# Side-chain swaps in a minibinder against a DUF1579 domain-containing protein

The target is a DUF1579 domain-containing protein from Bryopsida.

Target sequence: MGCNCSKTPPPEEFRKAVGTWRGTNSEGATVTFVLFSEGSFYYARESGSTKVSYQGPINKWSGGNFDSKPCCFCSWHFELDKPVDGPDGLTMEVNGVRLNYAGIPSVIA

Starting binder sequence: DNDEYNEIIIEVEDDGREYELVISPEDAIDKNTIGAKFYPDGDKDDVLDVLLHKEDGKLTFEEEEDLKEYADILDKMLELIQ

The predicted pose of the binder on its target:
């Protein structure tokens, strides 16, 4: 019963998306998204006393959209817009939530 | 240093306690069943084995005797990832 956790690096046009991104969704939850250059991700949202986080390989890219299926139980789909430079720094939408660039890829253990 | 990520980690804090559920692809038994590690204490001093089932697109866990006191939090954790 083998598992395949293949990692696919982001396409060239999304190299600036590598990094840590943080923001607040429409419900007030803090959202953190981290994209690693070798093709893995971390995603977290935190609201009140509840924190949910995921991490895993990125198996497949389609433009700025990617899928992660580390096993047959878990399937995640993320849609990224290209990062945009603005007066308040670099931003990127992740699944419709606008996040601000917060630094190099880092996940607090 | 280590850039490899091949685990699914769910962390929930409830009533001042930290709970963690770790699902690794290596622990898959078949396409509808996977083992997971449940840590009812955030310091990882205790670990309980949890058997997860996928039925009709939903994840459930097999409630063993040692998991009965955690059934509500495990249900909550699985709900958050579905």
């Amino acid at each position: 019963m083998g598992c395949n956790c293949s990692k696919t690096p982001p396409p060239e046009e999304f190299r600036k998306a590598v990094g840590t991104w943080r923001g607040t969704n429409s419900e007030g939850a803090t959202v953190t998204f981290v994209l690693f250059s070798e093709g893995s991700f971390y995603y977290a949202r935190e609201s009140g006393s509840t924190k949910v986080s995921y991490q895993g390989p990125i198996n497949k890219w389609s433009g700025g959209n990617f899928d992660s299926k580390p096993c047959c139980f878990c399937s995640w789909h993320f849609e990224l817009d290209k990062p945009v430079d603005g007066p308040d720094g670099l931003t990127m939408e992740v699944n419709g939530v606008r996040l601000n660039y917060a630094g190099i890829p880092s996940v607090i253990a | 240093d280590n850039d490899e990520y091949n685990e699914i980690i769910i962390e929930v804090e409830d009533d001042g306690r930290e709970y963690e559920l770790v699902i690794s692809p290596e622990d898959a038994i078949d396409k509808n069943t996977i083992g997971a590690k449940f840590y009812p204490d955030g310091d990882k001093d205790d670990v309980l084995d949890v058997l997860l089932h996928k039925e009709d697109g939903k994840l459930t866990f097999e409630e063993e005797e040692d998991l009965k006191e955690y059934a509500d939090i495990l249900d909550k954790m699985l709900e958050l990832i579905q």

All structures and binding effects described here are computed predictions, not measurements.

(1) Following K31Y, the complex shows unchanged predicted binding, and the starting design remains the incumbent. The binder's loop lysine only grazes target C72 and F73, as does the tyrosine. An aromatic ring could in principle stack with F73, but no such close contact develops.

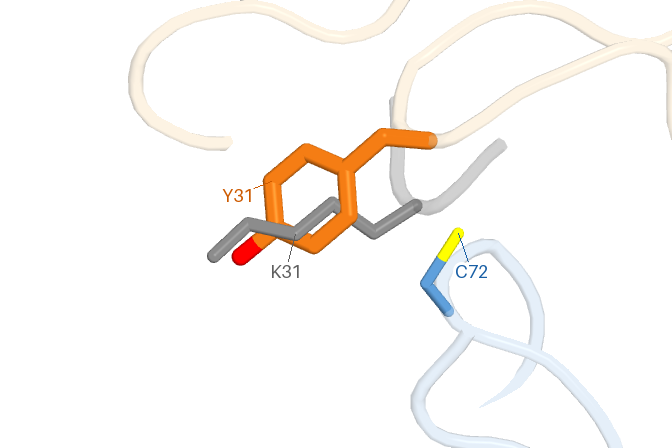
K31Y near target C72, with the old side chain in gray, the new one in orange and target residues in blue. These views use one predicted model apiece and draw its polar contacts as dashes; the discussion ignores those that don't recur across predictions.

(2) Modelled binding under E4Y is preserved, and the incumbent stays. The glutamate, in the binder's N-terminal loop, has no persistent contact with the target. The tyrosine brushes target Q55, while the neighboring binder residue Y5 loses its own packing against Q55, so little seems to be gained overall.

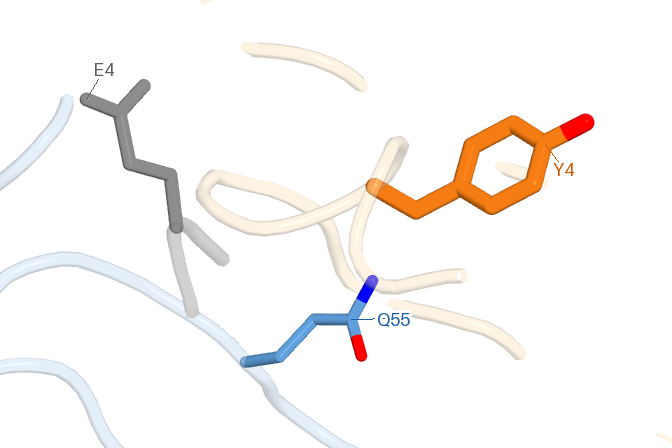
E4Y near target Q55, with the old binder laid onto the new pose.

(3) In the E4K variant, the bond with the target is predicted to be about as strong as in the incumbent, which is retained. Neither glutamate nor lysine settles against the target, which probably explains why reversing the charge here matters so little.

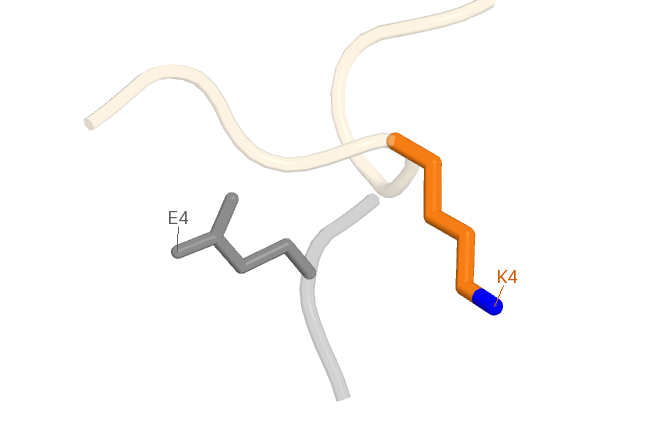
E4K, with the old binder laid onto the new pose and no target residue close enough to draw.

(4) If E11N is tested, the prediction is that it should come out far ahead of the incumbent, and the swap is carried forward. In the binder's first strand, the glutamate makes only glancing contact with target K51. With asparagine the pose shifts, and the backbone of residue 11 hydrogen-bonds to that of target S53. Binder I9 likewise pairs with the backbone of target Q55, and binder I10 settles against target Y54. Binder I8 exchanges target C74 for P57, and binder L80 leaves target V52.

The new backbone bonds are those of two strands lying side by side in a sheet. A short, neutral, polar side chain plausibly suits this arrangement better than a longer, charged one, although the contacts do not show why.

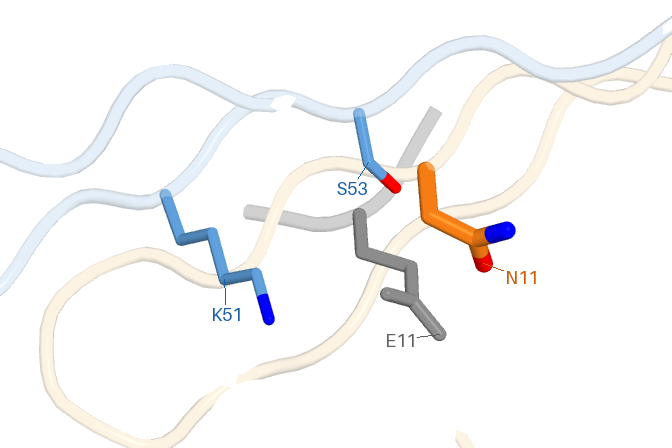
E11N beside target K51 and S53.

(5) L80F, compared with the incumbent, is predicted to preserve affinity and is not adopted. The leucine, in the binder's helix, rests against target Y43 and Y54. Phenylalanine keeps Y54, trades Y43 for R45 and adds a backbone hydrogen bond to target W76. Binder M77 gains a backbone hydrogen bond to target Y54, but binder E79 loses its salt bridge with target R45. The gains and losses appear to cancel.

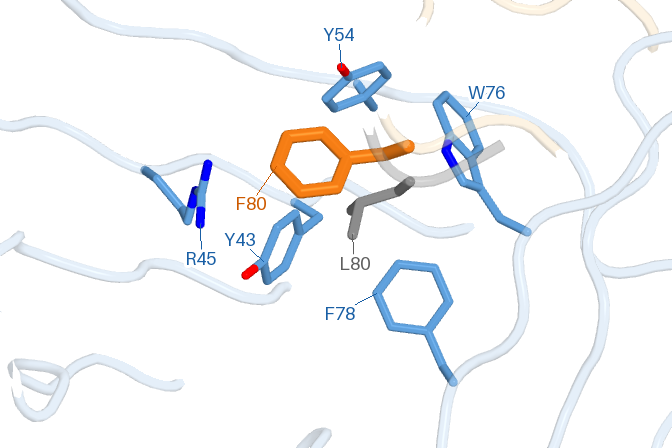
L80F among target Y43, R45, Y54, W76 and F78.

(6) Carrying D3W, the binder is expected to bind like the incumbent, which remains in place. The loop aspartate lightly touches target K7, whereas the tryptophan finds no lasting partner. Elsewhere, binder D15 gains a hydrogen bond to target S49, without apparent benefit. A large hydrophobic ring has little to offer where it cannot be buried.

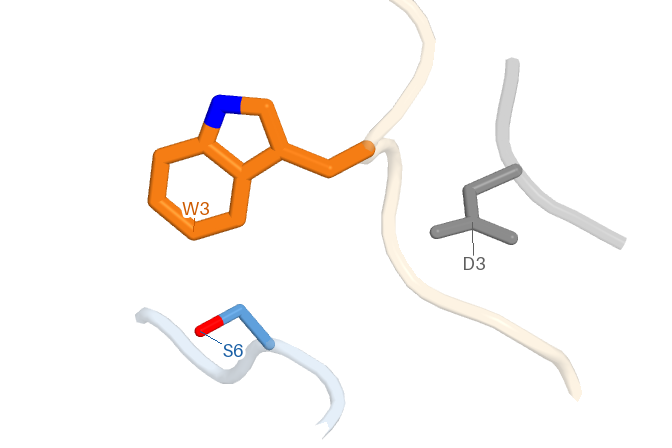
D3W near target S6, with the old binder laid onto the new pose.

(7) Following K31P, the complex shows essentially unchanged computed binding, and the swap is set aside. Lysine and proline both just skim target F73. Proline removes a charge and restricts the backbone, but the binder's loop seems to accommodate both changes in this sequence.

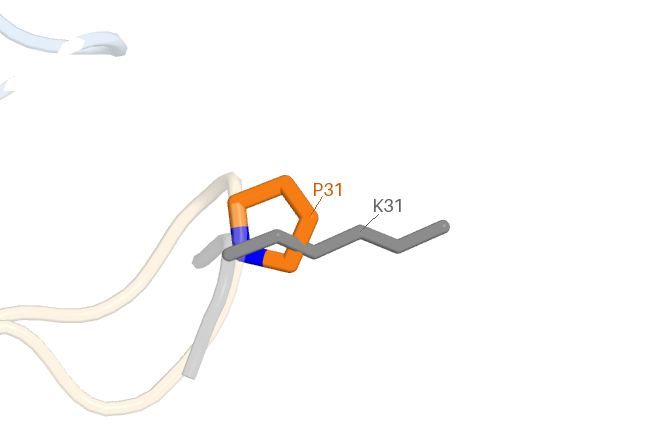
K31P, with no target residue close enough to draw.

(8) Predicted binding under I81M is preserved, leaving the incumbent as it is. Isoleucine, near the binder's C-terminus, lies against target C74 and W76, and methionine does the same. This nonpolar patch appears to accept either a branched or a flexible hydrophobic side chain.

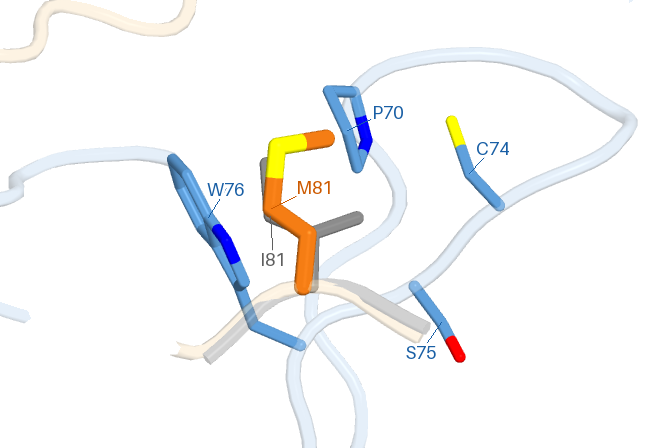
I81M beside target P70, C74, S75 and W76.

(9) In the Y5H variant, the modelled bond with the target is about as strong as in the incumbent, so the tyrosine stays. Both rings, in the binder's N-terminal loop, sit loosely near target K7, S40, G56 and P57. Such marginal contacts probably place little demand on ring size or polarity.

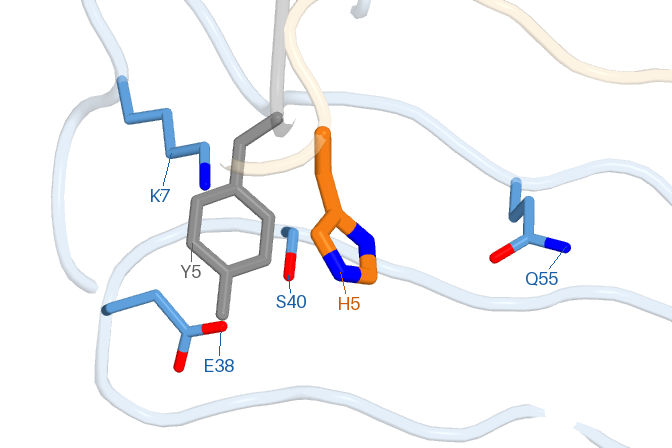
Y5H near target K7, E38, S40 and Q55.

(10) If E13Y is tested, it is predicted to come out behind the incumbent, and it is discarded. The glutamate, in the binder's first strand, shares a backbone hydrogen bond with target K51. With tyrosine the pose shifts, and residue 13 instead bonds to and leans against target S49. Binder L80 regains target V52, but binder I8 loses target P57, and binder I9 loses both its backbone pairing and its packing with target Q55. The bulky ring seems to find a local partner at the expense of alignment farther along the strand.

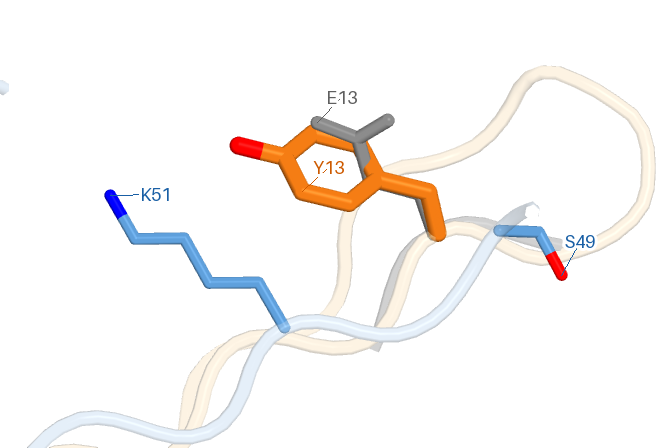
E13Y near target S49 and K51, with the old binder laid onto the new pose.

(11) I34E, compared with the incumbent, is predicted to reduce affinity and is dropped. The isoleucine, in the binder's third strand, sits against target C71 and F73. Glutamate keeps these contacts but brings a carboxylate to a nonpolar surface, where shedding water is probably costly. The binder's C-terminal region also rearranges. Its L80 gains contact with target V52 and a backbone hydrogen bond to target W76, while its K76, E79 and Q82 lose polar links to target Y54, R45 and S75, respectively.

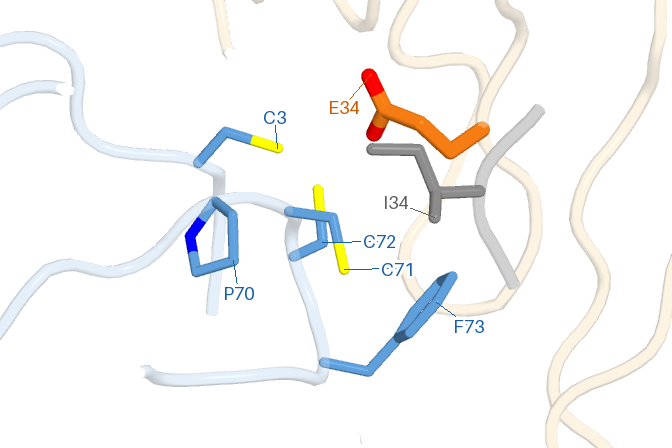
I34E beside target C3, P70, C71, C72 and F73.

(12) Carrying Y5E, the binder is expected to bind like the incumbent, and the swap is not kept. Glutamate replaces the tyrosine's loose contacts with close contact and a salt bridge to target K7. Binder I8 moves from target P57 to S68, and binder D15 hydrogen-bonds to target S49. The charges are complementary, but a salt bridge at the interface's rim competes with water and may be worth little.

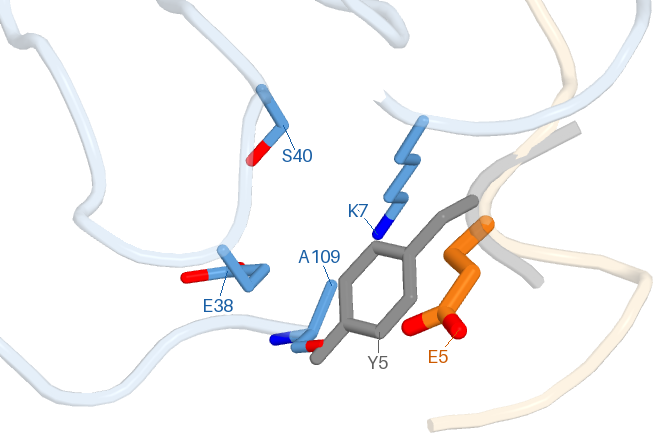
Y5E near target K7, E38, S40 and A109.

(13) Following N11V, the complex shows greatly impaired predicted binding, so asparagine is retained. Valine preserves the backbone hydrogen bond to target S53. However, binder I10 loses target Y54 and W76, and binder I8 slips from target P57 to C74. New contacts of binder E13 with target K51 and binder L80 with target V52 do not compensate.

The bond to S53 therefore cannot by itself account for asparagine's advantage. Although valine generally favors strands, its branched, nonpolar side chain may seat this one in a way that draws I10 off the target's aromatic residues.

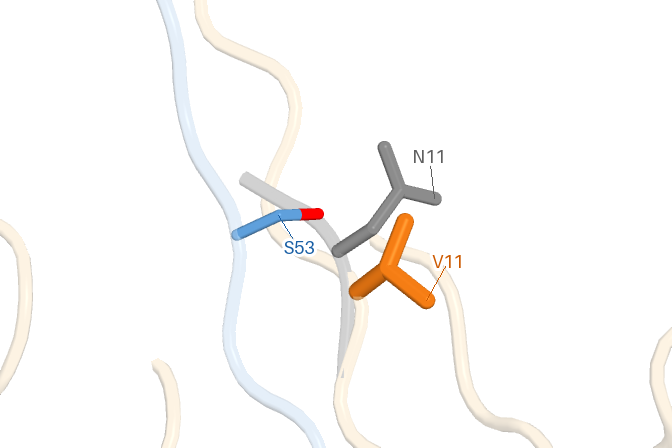
N11V beside target S53.

(14) Modelled binding under I8S is improved, and this variant becomes the incumbent. Isoleucine, early in the binder's first strand, contacts target P57, P70 and W76. Serine keeps P70 and W76 and gives up P57. No new contact explains the gain, though a smaller side chain may fit more easily where the strand passes these rings.

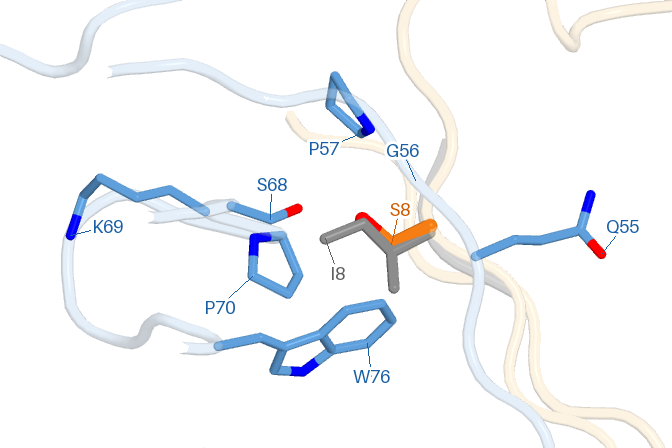
I8S among target Q55, G56, P57, S68, K69, P70 and W76.

(15) In the N32F variant, the predicted bond with the target is stronger than in the incumbent, and the swap joins E11N and I8S. Asparagine and phenylalanine at this binder loop position both only graze target F73. An aromatic neighbor is chemically reasonable for F73, but the contacts leave the improvement unexplained.

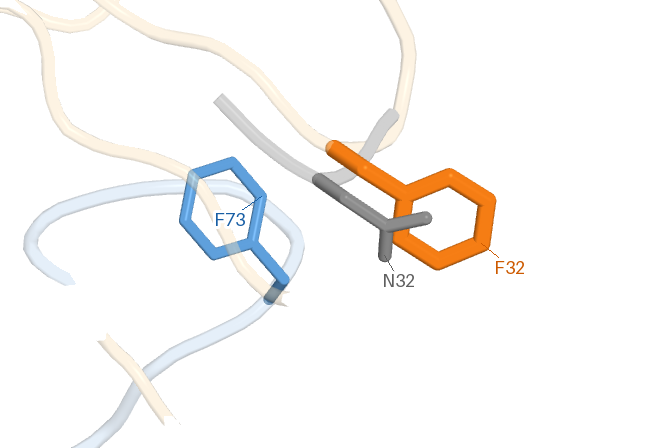
N32F near target F73.

(16) If D14V is tested, it is expected to come out behind the incumbent, and the aspartate is kept. At the end of the binder's first strand, aspartate hydrogen-bonds to target T50. Valine has no polar side-chain group and merely brushes target S49 and T50. Binder L52 gains contact with target F73, while binder I81 loses target W76. Removing a polar anchor from the strand is a likely cause of the decline.

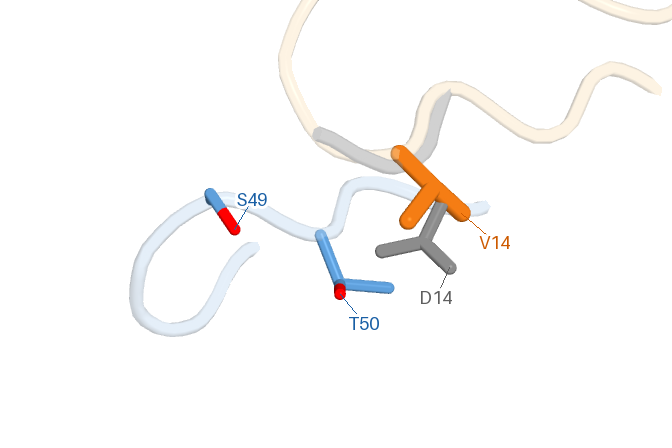
D14V beside target S49 and T50.

(17) K31P, compared with the present incumbent, is predicted to reduce affinity and is not adopted. Both side chains again make only faint contact with target F73, so the contacts offer no explanation. The same swap is neutral in variant 7, before I8S and N32F are present. Proline's rigidity may be harder to accommodate next to binder F32, though that interaction is not isolated here.

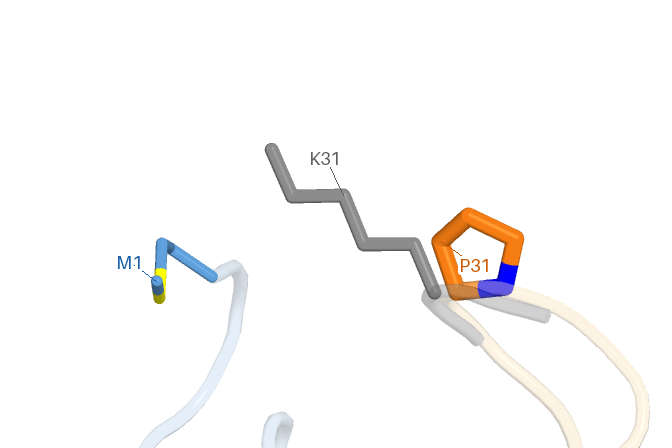
K31P near target M1.

(18) Carrying A28G, the binder is predicted to bind worse than the incumbent, which stands. The loop alanine has no sustained target contact, and glycine only approaches target M1. The contacts do not account for the loss, but glycine's flexibility may loosen the binder loop leading to F32 and I34.

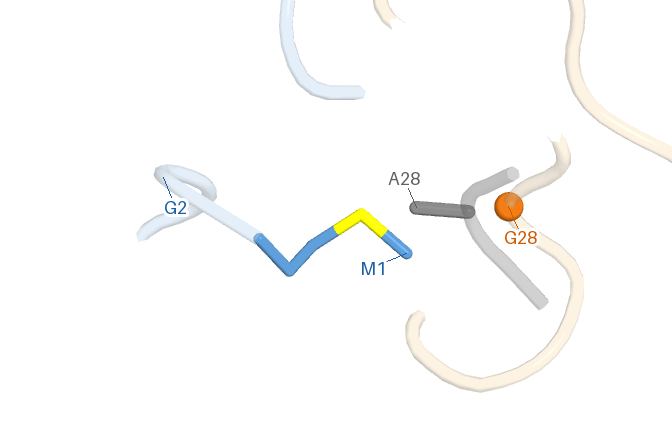
A28G near target M1 and G2.

The best design overall is I8S/E11N/N32F, from variant 15. It is predicted to bind far better than the starting design, with a confidently modelled interface.

Final binder sequence: DNDEYNESIINVEDDGREYELVISPEDAIDKFTIGAKFYPDGDKDDVLDVLLHKEDGKLTFEEEEDLKEYADILDKMLELIQ

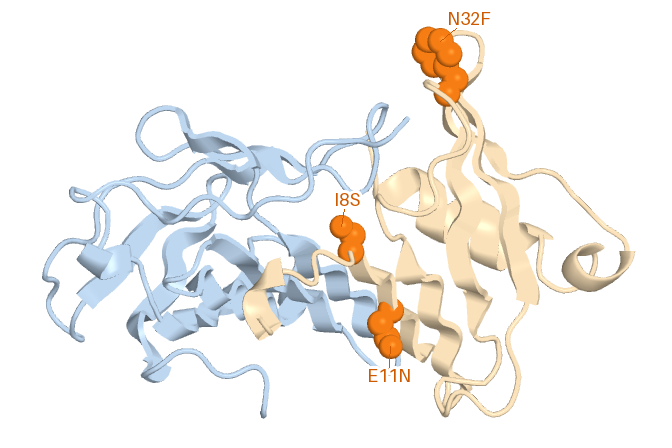
The final complex, with the target in pale blue, the binder in pale orange and the side chains that differ from the start as orange spheres.

The predictions favor a binder that lays a strand alongside the target's, with the backbones of binder I9, N11, E13 and D15 bonded to target Q55, S53, K51 and S49, respectively. Among the residues tried, they prefer small serine at binder position 8, neutral, polar asparagine at 11, glutamate at 13 and a hydrogen-bonding aspartate at 14 for target T50. Hydrophobic binder I10 and V12, neither of them varied, cover target Y54, W76 and V52.

The models also favor nonpolar cover for the target's P70–W76 stretch. Binder I34 meets target C71 and F73, binder L59 meets F73 and C74, and binder I81 meets P70, C74 and W76. Methionine serves about as well at 81, as does phenylalanine for leucine at 80, against target Y54. Phenylalanine is preferred at 32 for reasons that remain unclear, while the swaps at 3, 4 and 5 make little difference.

The predictions argue against valine at binder position 11 or 14, tyrosine at 13, a negative charge at 34, glycine at 28 and, in the final sequence, proline at 31.